# A nanobody against ribosome-binding factor A, variant by variant

The target was ribosome-binding factor A from a Marinimicrobia bacterium.

Target sequence: MTISINSIKPYKRSTRLSNQIQKILCSIFIKDMLIDNAIISITKVNLSSDIKLANVHISIFTSNNTDPSEILDRIIKEKKEIKYKMGLLLNAKYVPELKFHLDTSMKSYDEINNLLKK

Starting nanobody, numbered sequentially along the chain: QVQLVESGGGLVQAGGSLRLSCAVSGRTFSDLAPGWFRQAPGKEREFVATISALGRFPLYADSVKGRFTISRDTAKNMVFLQMNSLKIEDTALYYCAVGRFGSGYNARYVDGYDYWGQGTQVTVSS

Predicted starting complex, target first:
């Protein structure tokens, strides 16, 4: 059996792109989304293997009675505009599709609360 | 299919203004992301401006930023380019283009646009 010399290496371009997407989306949420009484954090971005889909995990903490899922629905409603803006800011000709997921980790909420105390 | 007709070009003195219009027909405009491109004699077609389908996110080429404004009227299926403080180097054939919103191409690249107009000439004199 001949062993292939093809290297198994980390997919650095995929990781770099997911980091870019995370930074850009954070900026869009802060600057271009008018969402009061909520802290929106992107906890991770997972790109599909073909780099055509970005799964964006979002932690939402509200300071009122607003259900975080309602905030997520507002973000999803704006998905096409958000993808358009992200695409303009990416250094790439092709722009992955976005899918948003609510991250309900209790540790994420505790971490956000600690940040608010500062 | 989709047809685009540009208008509003012409001759203008440096420092002057023009407003380009693009009528989009053949399909609901709300699904389309418009852009303006231009081509000067002997040069490649270059990006000028684009705007998102709902109009929230314009982008401009550095050479026109602060002088040009892109806008759209979805009810009338129109896209506009207001050009102020025109310079001689703005002389070009200006093209309106549209692509499907969410097509997967970056809107700064011609590859993101499926439909093109025939162009309207803008000539800036000293």
């Amino acid at each position: 059996m001949t062993i292939s010399i093809n290297s198994i290496k980390p997919y650095k371009r995929s990781t770099r792109l997911s980091n870019q997407i995370q930074k850009i989306l954070c900026s869009i949420f802060i600057k271009d989304m008018l969402i009061d009484n909520a802290i929106i954090s992107i906890t991770k971005v997972n790109l599909s293997s073909d780099i055509k889909l970005a799964n964006v995990h979002i932690s939402i903490f509200t300071s009122n009675n607003t259900d975080p899922s309602e905030i997520l629905d507002r973000i999803i409603k704006e998905k096409k505009e958000i993808k358009y803006k992200m695409g303009l800011l990416l250094n790439a000709k092709y722009v992955p599709e976005l899918k948003f997921h609510l991250d309900t980790s209790m540790k994420s909420y505790d971490e956000i609360n600690n940040l608010l105390k500062k | 299919q989709v047809q685009l007709v540009e208008s509003g070009g012409g001759l203008v003195q440096a420092g002057g203004s023009l407003r380009l219009s693009c009528a989009v027909s053949g399909r609901t405009f709300s699904d389309l992301a418009p852009g303006w491109f231009r081509q000067a004699p002997g040069k490649e077609r270059e990006f000028v401006a684009t705007i998102s389908a709902l109009g929230r996110f314009p982008l401009y080429a550095d050479s026109v930023k602060g002088r040009f404004t892109i806008s759209r009227d979805t009810a009338k299926n129109m896209v506009f380019l207001q050009m102020n403080s025109l310079k001689i180097e703005d002389t070009a054939l200006y093209y309106c283009a549209v692509g499907r919103f969410g097509s997967g191409y970056n809107a700064r690249y011609v590859d993101g646009y499926d439909y093109w107009g025939q162009g309207t000439q803008v000539t800036v004199s000293s």

Every structure and every effect on binding described here was computed rather than measured.

## CDR3 and the neighbouring loops

The first variant combined P34R in the binder's CDR1 with R108P in CDR3. Neither Pro34 nor Arg108 had contacts that could be assigned, because the starting nanobody could not be placed reliably on the target. Predicted affinity was lower than the parent's. The variant had no dependable placement either, so contacts could not explain the difference, and the starting sequence remained the parent.

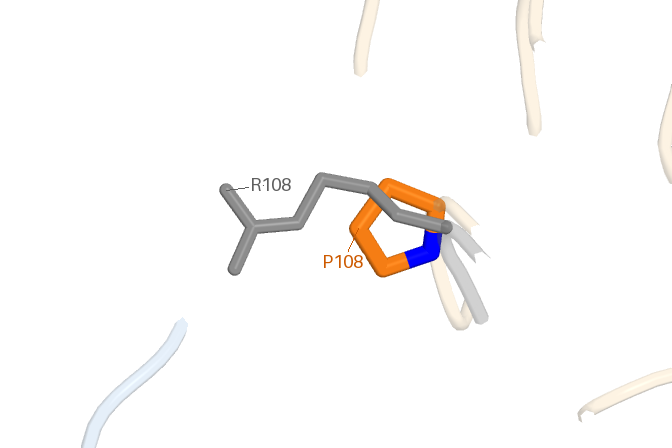
Close-up of R108P with the old binder laid onto the new pose, showing the old side chain in gray and the new one in orange, with no target residue (blue in other close-ups) near enough to be drawn. Each close-up shows one of several predicted models, with close polar atoms joined by dashes; only those that persist from model to model count as bonds in the text.

G104D put a carboxylate into CDR3 in place of Gly104, which likewise had no defined partner. The modelled interface improved greatly, and the variant became the parent. The binder now had a credible position on the target, with Asp104 forming a salt bridge to target Lys83 and a backbone-to-backbone hydrogen bond with target Val95. Because the mutation came alone, the gain belonged to it. The charge pair probably anchored the loop, and replacing a flexible glycine may have helped it settle. Target Glu97 lay nearby, but any repulsion between the acids was apparently outweighed.

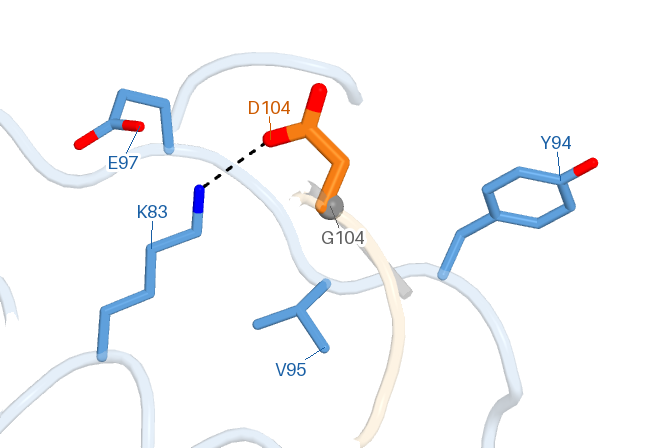
Close-up of G104D with target Lys83, Tyr94, Val95 and Glu97.

Next came A33S in CDR1, P58T in CDR2 and F101D in CDR3. In the parent, Ala33 grazed target Tyr84, Pro58 had no consistent partner, and Phe101 lay against target Lys80, Glu81 and Tyr84. The combination was predicted to improve binding, and all three mutations were carried forward. Ser33 still only grazed Tyr84, Thr58 brushed target Leu88, and Asp101 rested against Lys80, close to the like charge of Glu81. The backbone of binder Ser52 also gained a hydrogen bond to Tyr84. Removing the bulky ring may have let the loops fit the helix differently, but no single mutation could be given the credit.

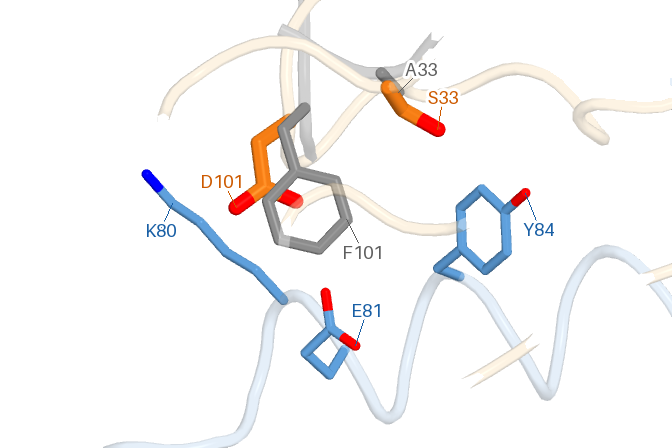
Close-up of F101D and A33S with target Lys80, Glu81 and Tyr84.

Y109S shortened a CDR3 side chain whose ring lay against target Lys93. The modelled interface deteriorated, so Tyr109 was kept. Ser109 made no lasting contact, and binder Asn106 lost its packing against target Gly87. A lysine offers a long hydrocarbon stem as well as a charged tip, and serine was probably too small to cover that stem as the ring had.

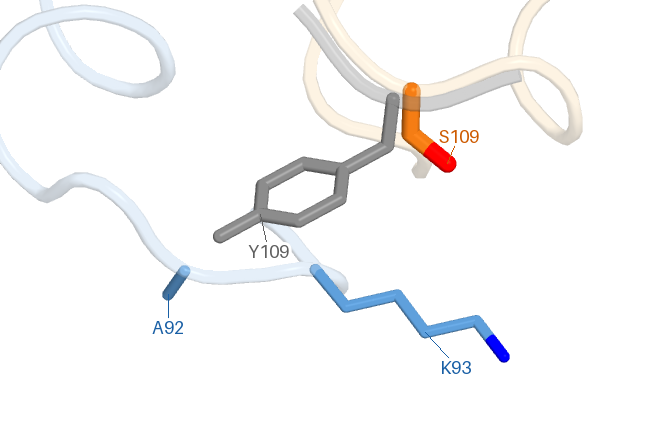
Close-up of Y109S with target Ala92 and Lys93.

## Around target Lys83 and Tyr84

T50I in CDR2 was paired with R100E in CDR3. Thr50 had been hydrogen-bonded to target Tyr84, whereas Arg100 had no persistent contact. Predicted affinity was higher, and both mutations passed into the parent. Ile50 only skimmed target Tyr84 and Leu88, and Glu100 found no regular partner. Hydrogen bonds were actually lost, from the backbone of binder Ser52 to Tyr84 and from binder Asn106 to the backbone of target Leu90. The contacts therefore did not explain the gain. One possibility is that the charge reversal at position 100 suited this lysine-rich surface from a distance.

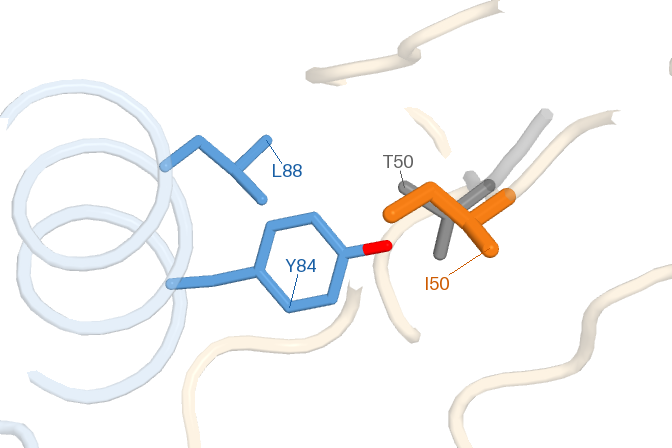
Close-up of T50I with target Tyr84 and Leu88.

S103N altered a CDR3 residue that hydrogen-bonded to target Lys83 through its backbone. Predicted binding was essentially unchanged, and the parent stayed as it was. Asn103 made the same bond, which probably explains the tolerance: a main-chain contact can survive a change of side chain as long as the loop keeps its shape.

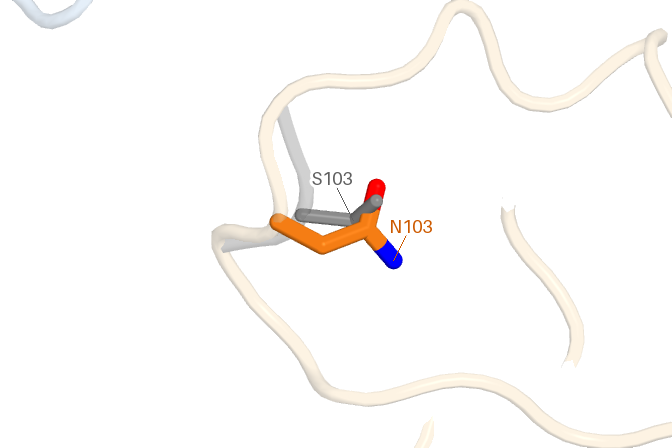
Close-up of S103N, with no target residue near enough to be drawn.

Another variant joined P34A to the reversion I50T. Binder Pro34 had no stable contact, and Ile50 lightly touched target Tyr84 and Leu88. The modelled interface was about as good as the parent's, and neither mutation was adopted. Thr50 recovered its hydrogen bond to Tyr84 and packed against Leu88, while binder Ser33 settled against Tyr84 and the Ser52 backbone bond returned. These extra contacts brought no predicted benefit. The result also suggested that Ile50 had not driven the earlier gain, although the accompanying P34A left that uncertain.

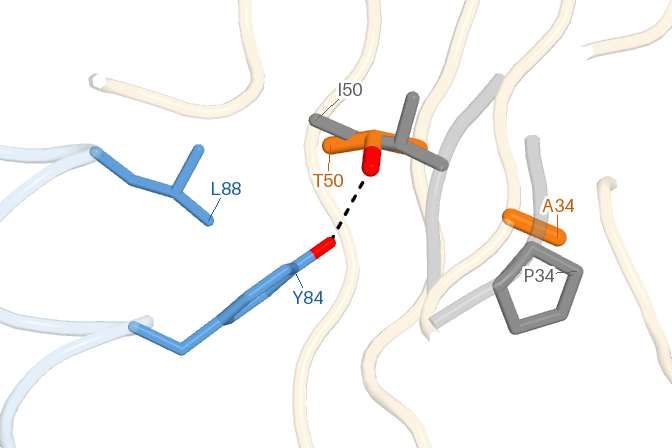
Close-up of I50T and P34A with target Tyr84 and Leu88.

## The target's lysines and aromatic residues

D104N and Y105R changed adjacent CDR3 residues. Asp104 held the salt bridge to target Lys83 and the backbone bond to Val95, near Glu97, while Tyr105 leaned on target Tyr94. Predicted affinity was much lower, and the parent was retained. Asn104 kept the backbone bond, Arg105 still lay against Tyr94, and binder Asn106 gained packing against Val95, but the salt bridge was gone. Asparagine resembles aspartate in shape, so the missing charge was a likely cause. Adding an arginine beside a lysine-rich surface may also have contributed.

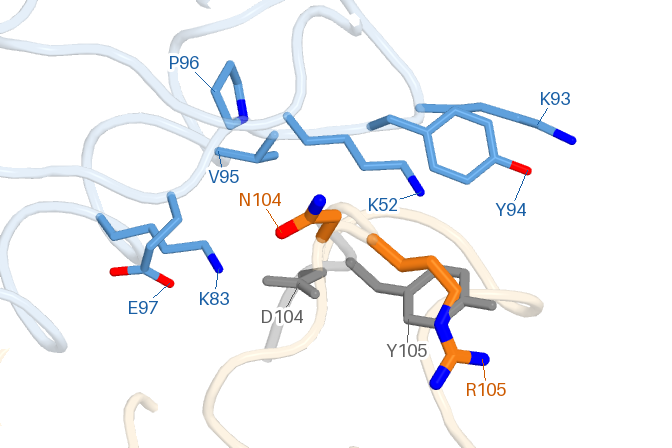
Close-up of D104N and Y105R with target residues including Lys83, Lys93, Tyr94, Val95 and Glu97.

Further along CDR3, R108P was combined with D111Y. Arg108 had donated a hydrogen bond to the backbone of target Leu88, and Asp111 had packed against target Lys93 and formed a salt bridge with it. The pair was predicted to impair binding severely and was dropped. The binder could no longer be positioned with confidence, so no new contacts could be read. Proline cannot donate arginine's hydrogen bond and restricts the backbone, while tyrosine cannot replace a negative charge. Either change could have unsettled the loop.

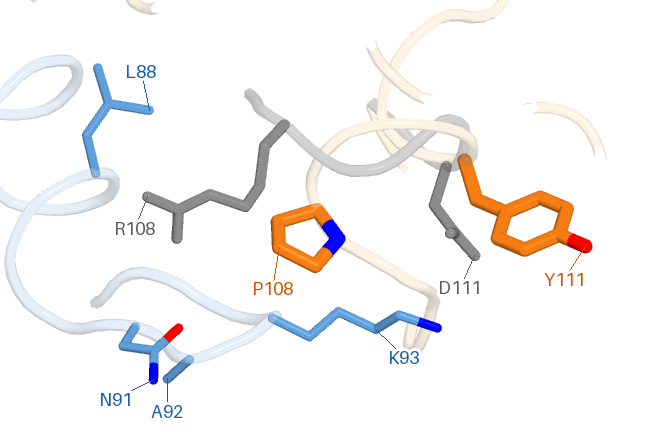
Close-up of D111Y and R108P, with the variant laid onto the parent's pose beside target Leu88, Asn91, Ala92 and Lys93.

P34A, I50T and S103N were then tried together. In the parent, Pro34 lacked a regular partner, Ile50 skimmed target Tyr84 and Leu88, and the Ser103 backbone bonded to target Lys83. Predicted affinity hardly moved, and the parent stood. The contacts of binder Thr50, Ser33 and Ser52 around Tyr84 reappeared, as did the packing of Thr50 against Leu88, but Asn103 now only brushed target Lys83 and Val95. These positions seemed to allow several roughly equivalent arrangements.

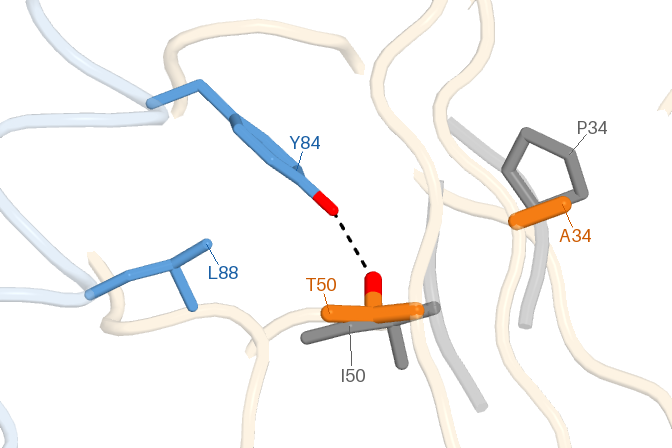
Close-up of I50T and P34A in the triple variant, with target Tyr84 and Leu88.

L54F in CDR2 came with Y105F and Y109V in CDR3. Leu54 had packed against target Glu81 and bonded to it through its backbone, while Tyr105 and Tyr109 lay against target Tyr94 and Lys93, respectively. The modelled interface deteriorated sharply, and none of the mutations was kept. Locally little seemed amiss, since each new residue retained its predecessor's contacts and Phe105 also reached Lys93. Binder Asp31 and Asp101 even gained salt bridges to target Lys80, Asp101 was no longer close to Glu81, and Ile50 packed against target Tyr84. However, target Lys83 lost both its salt bridge with binder Asp104 and its hydrogen bond with the Gly102 backbone. CDR3 had probably shifted, and the new charge pairs apparently could not make up for its weakened hold on Lys83.

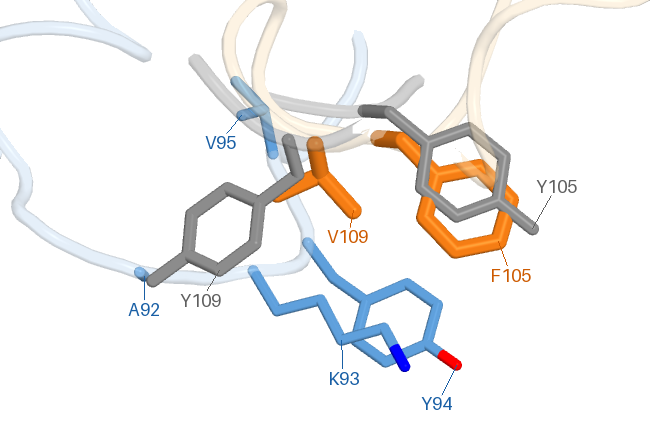
Close-up of Y105F and Y109V with target Ala92, Lys93, Tyr94 and Val95.

D101S removed the CDR3 carboxylate that rested against target Lys80 and close to Glu81. There was no appreciable change in predicted affinity, and Asp101 stayed. Ser101 made only glancing contact with Lys80, so lost packing may have been balanced by relief from repulsion. The earlier gain involving F101D thus seemed not to depend on a negative charge at this position.

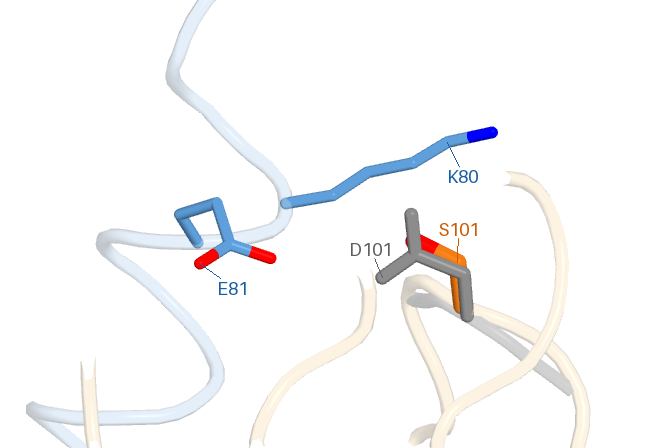
Close-up of D101S with target Lys80 and Glu81.

A53S in CDR2 was combined with D101G and D104G. The Ala53 backbone had bonded to target Glu81, Asp101 had lain against target Lys80, and Asp104 had engaged target Lys83 and Val95. This variant was predicted to impair binding greatly and was set aside. Ser53 kept its backbone bond and added a side-chain bond to Glu81, and binder Arg108 gained a hydrogen bond to target Asn91. Gly101 had no consistent contact, while Gly104 kept the Val95 bond without the salt bridge. Losing that bridge was again the likeliest cause, though the glycines may also have made the loop too flexible.

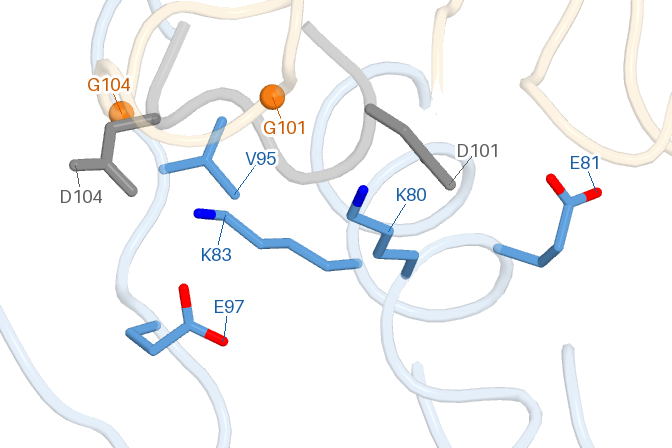
Close-up of D104G and D101G with target Lys80, Glu81, Lys83, Val95 and Glu97.

## CDR2 and CDR3 along the target helix

S52L enlarged a CDR2 residue that hydrogen-bonded to target Glu81 and sat against Tyr84. Predicted affinity was far lower, so Ser52 was retained. This mutation alone left the binder without a trustworthy placement. Leucine has no hydroxyl to offer Glu81, and it was probably too bulky for the space between CDR2 and the helix.

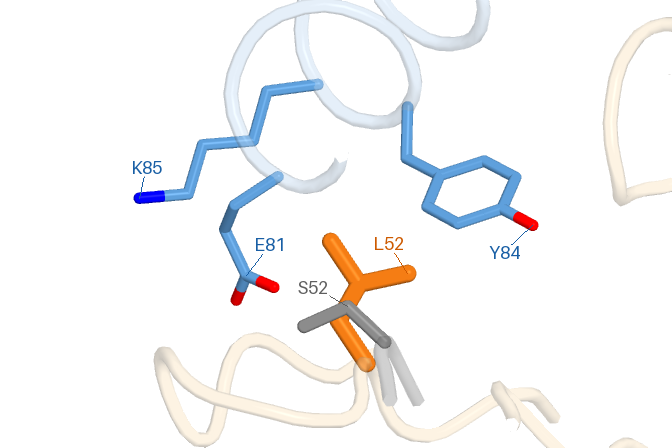
Close-up of S52L with target Glu81, Tyr84 and Lys85.

D101E, N106T and R108S all fell in CDR3. Asp101 had touched target Lys80, and Arg108 had bonded to the backbone of target Leu88. Asn106 had hydrogen-bonded to the backbones of target Gly87 and Ala92, packed against Gly87, Leu88 and Lys93, and paired its own backbone with that of Lys93. The modelled interface deteriorated greatly, leaving the parent in place. The variant's position was too uncertain to assign contacts. The shorter, branched threonine probably could not reproduce the bonds made by asparagine's amide at the end of the helix, but its effect could not be separated from those of the other mutations.

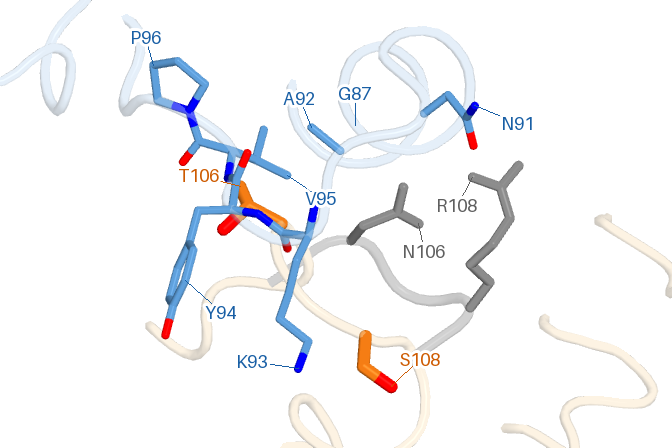
Close-up of N106T and R108S, with the variant laid onto the parent's pose beside target residues including Gly87, Asn91, Ala92 and Lys93.

F57L in CDR2 was paired with Y113E in CDR3. Phe57 had nestled among target Asp32, Glu81, Tyr84 and Lys85, whereas Tyr113 only just reached Tyr84. Predicted affinity fell steeply, and neither mutation was taken up. No reliable arrangement of the complex emerged. Leucine may have failed to fill the space occupied by the broad phenyl ring, or a charge at position 113 may have disturbed the fold of CDR3.

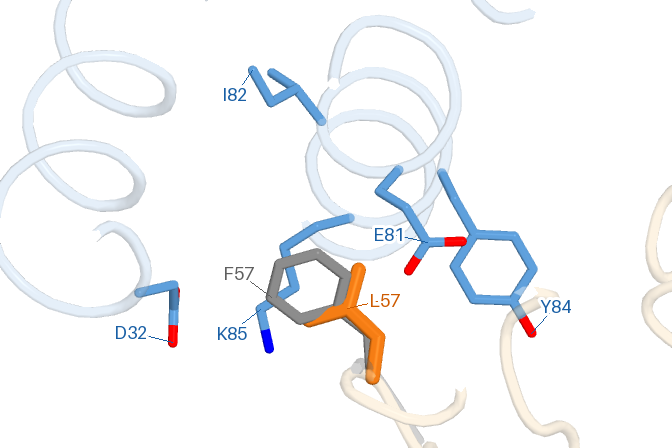
Close-up of F57L, with the variant laid onto the parent's pose beside target Asp32, Glu81, Ile82, Tyr84 and Lys85.

## The interface as a whole

The best design overall carried A33S, T50I, P58T, R100E, F101D and G104D. Its predicted affinity was far higher than that of the starting nanobody, and its interface was modelled with confidence.

Final sequence: QVQLVESGGGLVQAGGSLRLSCAVSGRTFSDLSPGWFRQAPGKEREFVAIISALGRFTLYADSVKGRFTISRDTAKNMVFLQMNSLKIEDTALYYCAVGEDGSDYNARYVDGYDYWGQGTQVTVSS

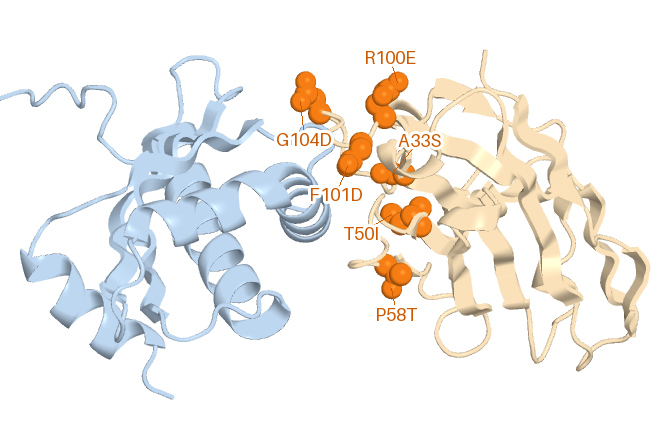
The whole final complex, with the target in pale blue, the binder in pale orange and the side chains that differ from the start as orange spheres.

The predictions favored a binder that held the target helix around Glu81 and Tyr84 with CDR2, and reached from Lys83 to the loop around Lys93 with CDR3. The clearest preference was for aspartate at binder position 104, paired with target Lys83. Introducing it alone gave a large predicted gain, and every variant that lost the bridge fared much worse. The predictions also favored a small hydrogen-bonding serine over leucine at position 52, facing target Glu81, and a tyrosine ring over serine at position 109, against target Lys93.

Less directly, because they were changed only in combination, the results supported keeping the ring of Phe57 against the helix, Tyr105 against target Tyr94, Asn106 and Arg108 as hydrogen-bond donors to the target backbone, and Asp111 as the charge partner of target Lys93. Binder positions 34, 50, 101 and 103 tolerated some substitutions with little predicted effect.

The changes to avoid, according to the predictions, were added bulk at position 52, removal of the acids facing target Lys83 and Lys93, and shrinking the aromatic side chains at positions 57 and 109. New contacts elsewhere did not rescue predicted binding in any variant that gave up the salt bridge to Lys83.